# A nanobody against an LCCL domain-containing protein

The surface this nanobody covers, on an LCCL domain-containing protein from Rhodobacterales, consists mostly of loops, with exposed aromatic rings and several charged side chains. All structures and outcomes here are computed by structure prediction, not measured.

Target sequence: MQQTTKSWLATGLCLGVLSIATSGDALASDLPDCPIQFAARGDAEPFSTEPFDCHCTAEARNLRGGYAYGSGPYDGISNICMVALHAGATGKDGGDVHVIPGPGLESYTGTLANGVFSADWEWPSQFGAFDVVPYPGN

Starting nanobody: QVQLVESGGGLVQVGGSLRLSCVVSGSDFENSPVGWYRQAPGKRREMVADILSVGKPFYAGSVKGRFTISRDNAKKTSYLQMNNVKPEDTGVYYCRLQGLRLYWGQGTQVTVSS

Numbering is sequential along each chain. Mutations are always in the binder, and each mutant is made from and compared with the running best.

## 1. G99L/L100F

Suppose G99L/L100F is introduced into CDR3: what happens to binding? It is predicted to improve, and both mutations are carried forward.

Leu99 keeps the backbone hydrogen bond that glycine makes to the target's Tyr69. Phe100 gives up leucine's contact with target Tyr67 and only grazes Ala119, while binder Leu102 gains contact with target Trp123. These shifts do not reveal which mutation helps.

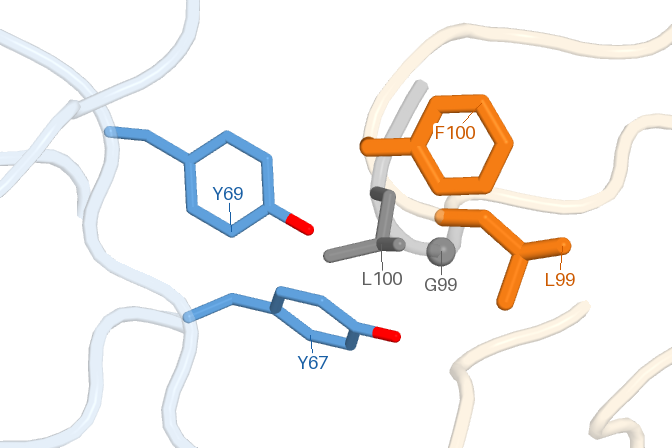
G99L/L100F beside target Tyr67 and Tyr69, with old side chains gray, new ones orange and target residues blue. Here and below, any dashes link polar atoms that lie close in one sampled model; the text counts only contacts that most of the models share.

## 2. S53W/F58D

Does S53W/F58D in CDR2 improve or worsen binding? The prediction worsens sharply, with no reliable pose.

Ser53 hydrogen-bonds to target Arg64 in the running best, and Phe58 lies against Glu45, Phe47, Gln126 and Phe127. Tryptophan may be too bulky, or aspartate may suit the rings and nearby acid poorly; either could be responsible.

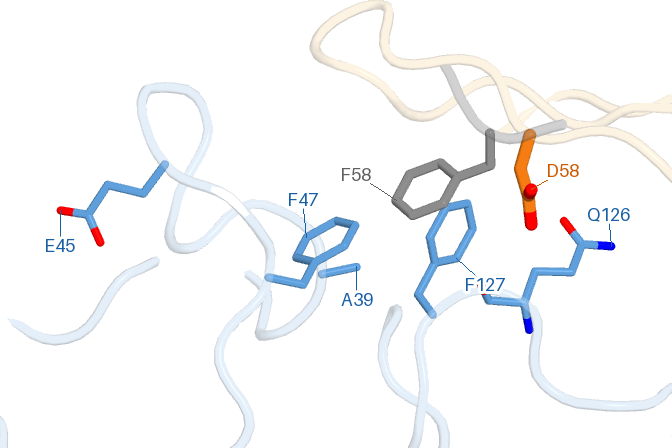
F58D with target Ala39, Glu45, Phe47, Gln126 and Phe127.

## 3. D50Q

How does D50Q change engagement with the target? Predicted engagement weakens, and the binder's placement becomes uncertain.

Asp50 in CDR2 rests against target Phe127. Glutamine is longer and uncharged and may fit less well, although this contact alone does not explain a preference for aspartate.

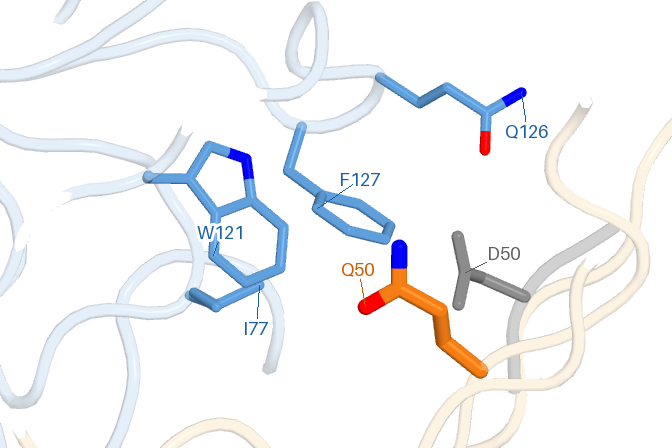
D50Q with target Ile77, Trp121, Gln126 and Phe127.

## 4. K56L

Would the K56L mutant bind better or worse than the running best? Much worse, by prediction, with no dependable binding geometry.

Lys56 in CDR2 hydrogen-bonds to the target backbone at Ala39, Arg41 and Asp43. Its ammonium group suits backbone carbonyl oxygens, and leucine has no side-chain donor to replace it.

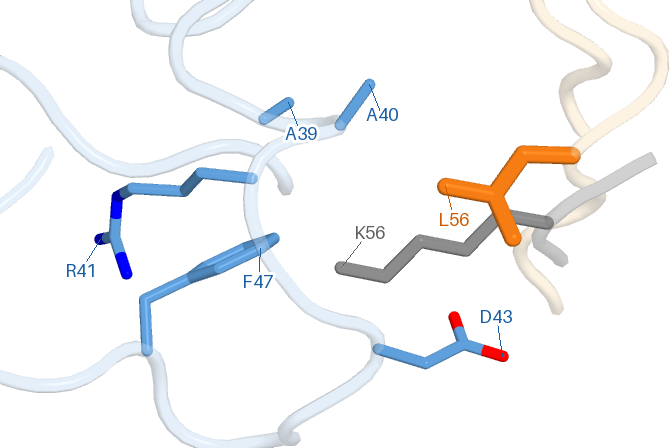
K56L with target Ala39, Ala40, Arg41, Asp43 and Phe47.

## 5. L52Y

Is L52Y a help, a hindrance or neither? It is a major predicted hindrance, leaving the complex poorly defined.

Leu52 in CDR2 nestles among target Ala39, Ala40, Ile77 and Phe127. That nonpolar patch may have no room for tyrosine's ring and no partner for its hydroxyl.

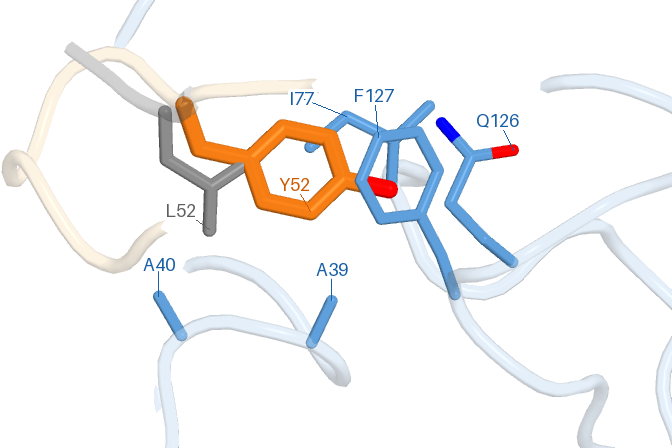
L52Y laid onto the earlier design's pose, with target Ala39, Ala40, Ile77 and Phe127.

## 6. N31S/K56Q

Suppose the binder receives N31S/K56Q: what follows? Binding is expected to weaken greatly, and no trustworthy pose emerges.

Asn31 in CDR1 touches target Arg64, a contact the shorter serine might miss. Glutamine at 56 can donate hydrogen bonds but lacks lysine's charge and reach. Losing lysine is a plausible cause, given K56L, but N31S may contribute.

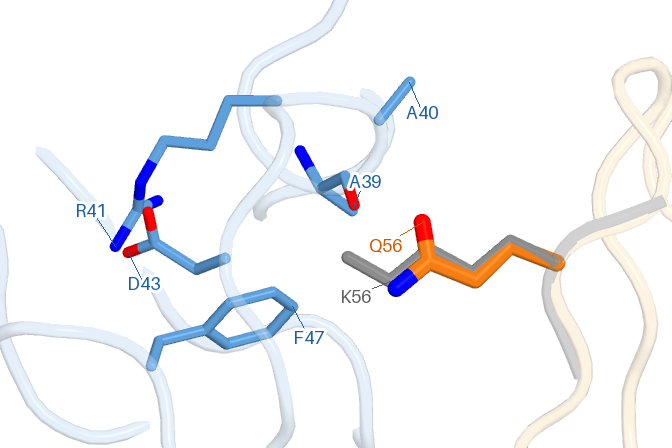
K56Q laid onto the earlier design's pose, with target Ala39, Arg41 and Asp43.

## 7. Q98P/L99G

Does Q98P/L99G make binding stronger or weaker? Far weaker in the model, which cannot place the binder with confidence.

Gln98 lies against target Tyr69 and Trp121, while the Leu99 backbone bonds to Tyr69. Proline restricts the backbone and glycine loosens it, so either could disturb this stretch of CDR3.

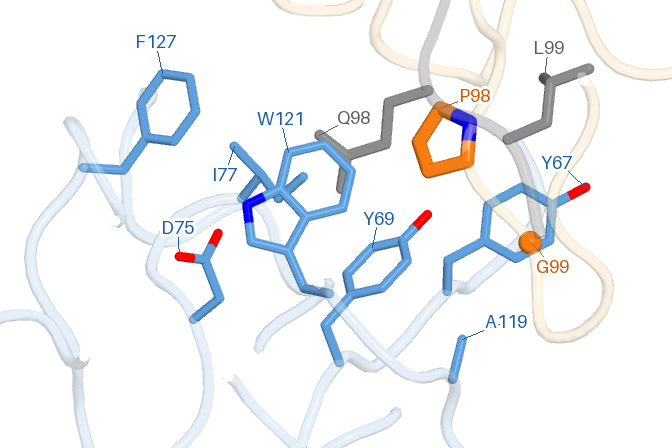
Q98P/L99G with target Tyr67, Tyr69 and Trp121.

## 8. L102E

What does L102E do to engagement? It greatly strengthens predicted engagement, and this mutant becomes the running best.

Leu102 in CDR3 contacts target Trp121 and Trp123. Glutamate instead hydrogen-bonds to Trp123, despite sitting near the like charge of target Glu122. Binder Leu99 and Phe100 now both reach target Tyr67, and Phe100 also meets Ser118. The new bond and a better-seated loop seem to outweigh any repulsion.

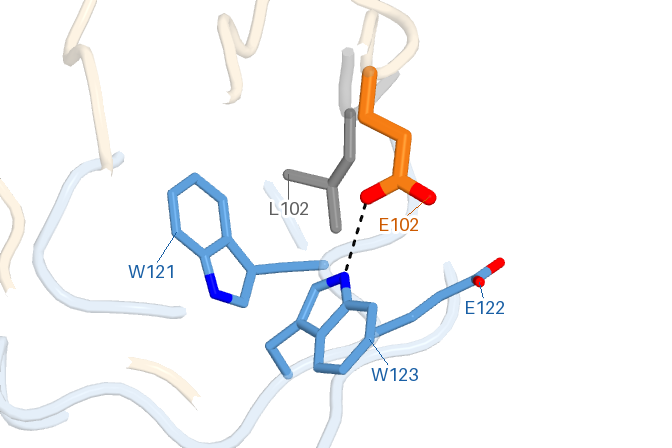
L102E with target Trp121, Glu122 and Trp123.

## 9. V54T

Would V54T bind better or worse than the running best? Worse, according to the prediction.

Val54 in CDR2 only brushes target Ala40 and Arg64, whereas threonine settles against Arg64. The contacts do not explain the decline, though trading a methyl for a hydroxyl may carry a desolvation cost.

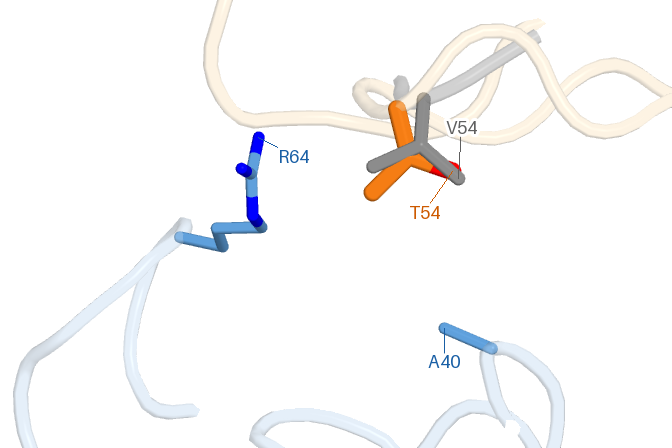
V54T with target Ala40 and Arg64.

## 10. L99G

What is the verdict on L99G: help, hindrance or neither? A large hindrance to computed binding.

Glycine preserves the backbone hydrogen bond to target Tyr69 but loses leucine's contact with Tyr67. Binder Phe58 also trades target Gln126 for Ala39. This single reversion shows that the leucine matters in the current design, probably by covering Tyr67 and steadying CDR3.

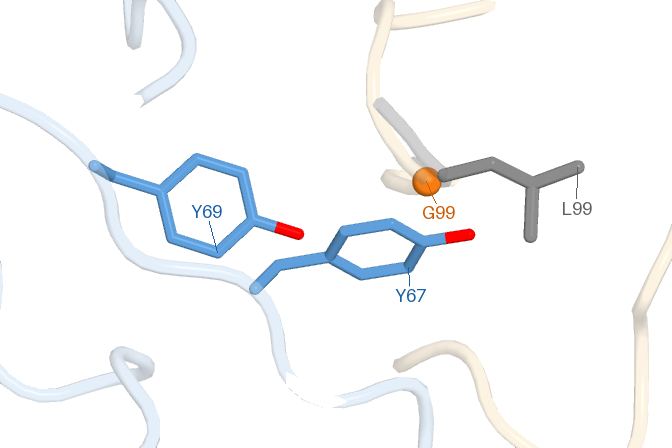
L99G with target Tyr67 and Tyr69.

## 11. P33V/R96Y

Suppose P33V/R96Y is introduced: how does binding respond? It is predicted to fall steeply, with no convincing pose.

Pro33 in CDR1 touches target Ile77, and Arg96 in CDR3 lies against Trp121 and Trp123. Arginine's flat, charged tip suits tryptophan rings, so its loss may be costly, but the valine's effect cannot be separated out.

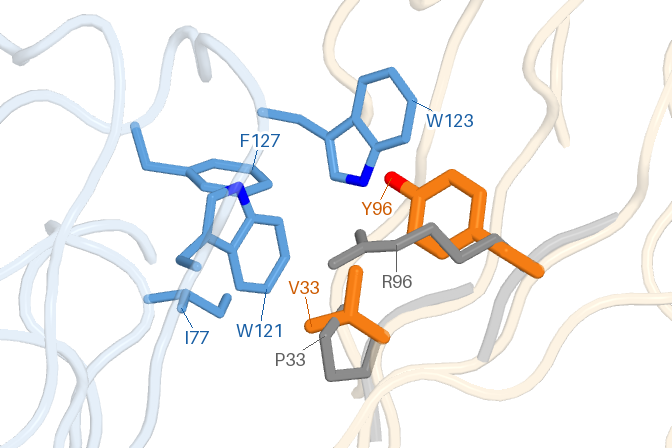
P33V/R96Y laid onto the earlier design's pose, with target Ile77, Trp121, Trp123 and Phe127.

## 12. Q98R

Does Q98R improve or worsen binding? It worsens modelled binding considerably.

Arginine forms a salt bridge with target Asp75, touches Ile77 and keeps glutamine's contact with Trp121, but leaves Tyr69. Binder Ser53 gains a hydrogen bond to target Arg64, while Phe100 loses target Ser118. The longer side chain may unseat CDR3, at a cost the new polar contacts do not repay.

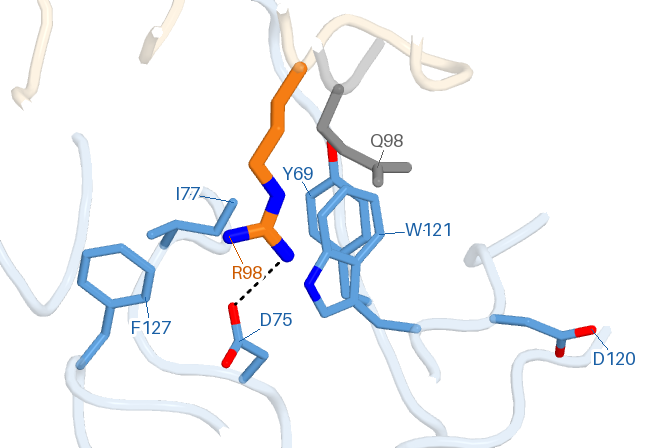
Q98R with target Tyr69, Asp75, Ile77 and Trp121.

## 13. L52F

How does L52F affect engagement? Predicted engagement drops sharply, and the pose becomes unreliable.

Phenylalanine brings a ring to leucine's place among target Ala39, Ala40, Ile77 and Phe127. It lacks tyrosine's hydroxyl yet also fares badly, pointing to size or shape as the shared problem.

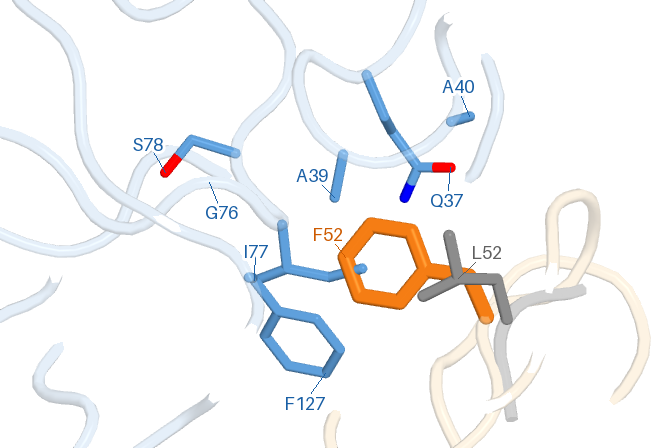
L52F laid onto the earlier design's pose, with target Ala39, Ala40, Ile77 and Phe127.

## 14. K56N

Would K56N bind better or worse than the running best? Far worse is the prediction, with no settled placement.

Lys56 here bonds to the target backbone at Ala39 and Arg41. Asparagine is polar, but short and neutral. Alongside the leucine and glutamine mutants, this suggests that the site needs a long, positively charged donor.

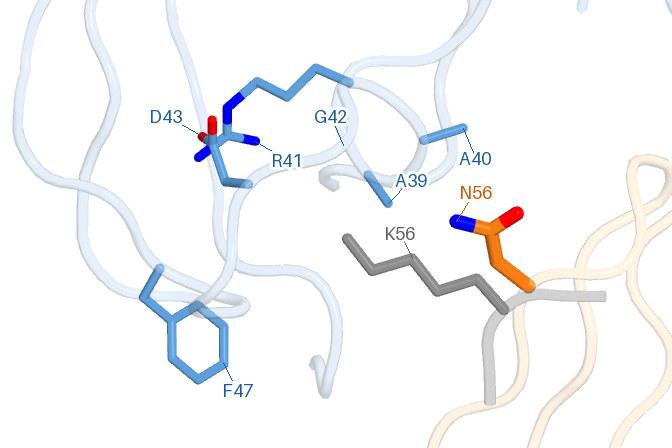
K56N with target Ala39, Arg41 and Asp43.

## 15. P33L

Does P33L help, hinder or do neither? It helps predicted binding and joins the running best.

Proline contacts only target Ile77, whereas leucine also reaches Trp121 and Phe127, probably filling nonpolar space between them. Binder Asn31 gains contact with target Gly65, though Phe58 loses Gln126. Proline is evidently not essential here.

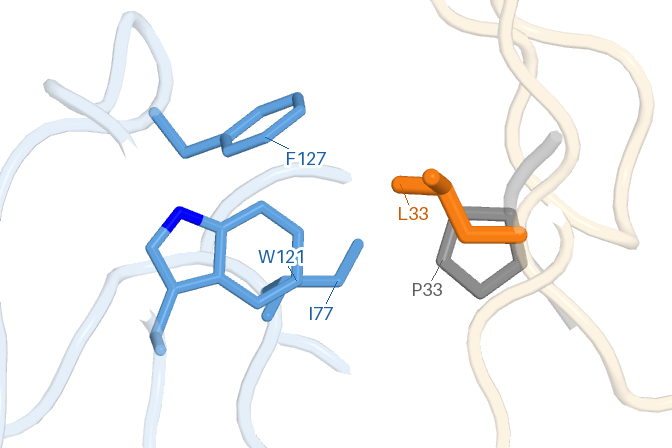
P33L with target Ile77, Trp121 and Phe127.

## 16. Y59S/F100Y

Suppose the binder carries Y59S/F100Y: what happens? Binding is expected to weaken substantially.

Neither tyrosine nor serine at CDR2 position 59 contacts the target consistently. Tyr100 keeps phenylalanine's contacts with target Tyr67, Phe117 and Ala119 but loses Ser118. That small difference hardly explains the drop. The added hydroxyl may fit poorly, or Tyr59 may support the binder's own structure.

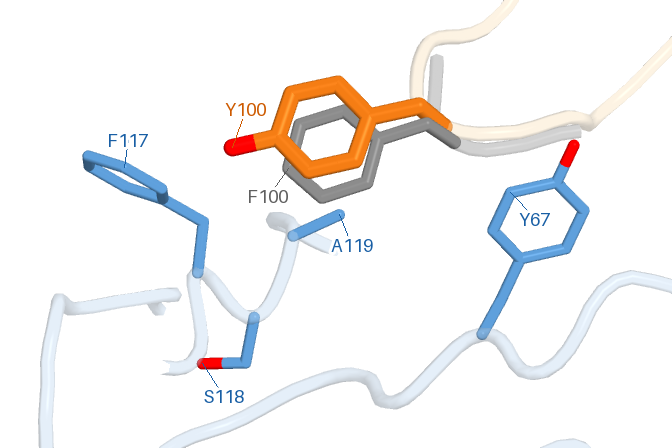
F100Y with target Tyr67, Phe117, Ser118 and Ala119.

## 17. E102P

Does E102P strengthen or weaken binding? It weakens it in the prediction.

Glu102 hydrogen-bonds to target Trp123, while proline makes no lasting target contact. Since leucine also does less well here, the polar bond probably matters.

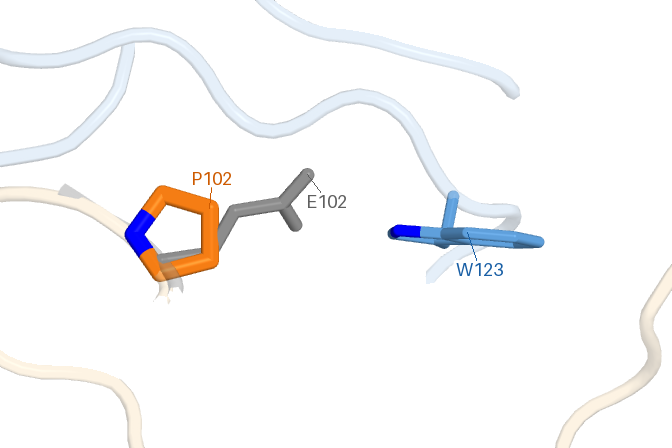
E102P with target Trp123.

## What this target wants from a binder

The best design overall is mutant 15, carrying P33L/G99L/L100F/L102E. Its modelled interface is confident, and its predicted binding is far better than that of the starting nanobody.

Final sequence: QVQLVESGGGLVQVGGSLRLSCVVSGSDFENSLVGWYRQAPGKRREMVADILSVGKPFYAGSVKGRFTISRDNAKKTSYLQMNNVKPEDTGVYYCRLQLFREYWGQGTQVTVSS

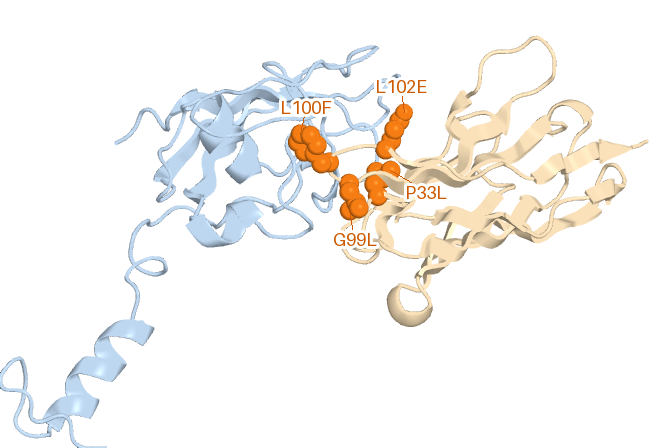
The final complex, with the target pale blue, the binder pale orange and side chains that differ from the start as orange spheres.

The predictions favor leucine at three binder positions: 33 against target Ile77, Trp121 and Phe127; 52 against Ala39, Ala40 and Ile77; and 99 against Tyr67. They also favor Lys56 bonding to the target backbone around Arg41, Glu102 bonding to Trp123, and Gln98 lying against Tyr69 and Trp121. Asp50 and Val54 each outperform the one replacement tried.

The binder's Phe58, Arg96 and Phe100 provide flat side chains against target rings, but they change only in double mutants, so their individual value is uncertain. Framework contacts remain untested: Tyr37, Arg45 and Trp104 with target Trp123, Met47 with Gln126, and the Lys64 salt bridge to Glu45.

The predictions argue against aromatic rings at 52, shorter neutral residues at 56, arginine at 98, glycine at 99 and proline at 102. Overall, they favor nonpolar side chains sized to their sites and well-placed hydrogen bonds, while an added salt bridge is no guarantee of improvement.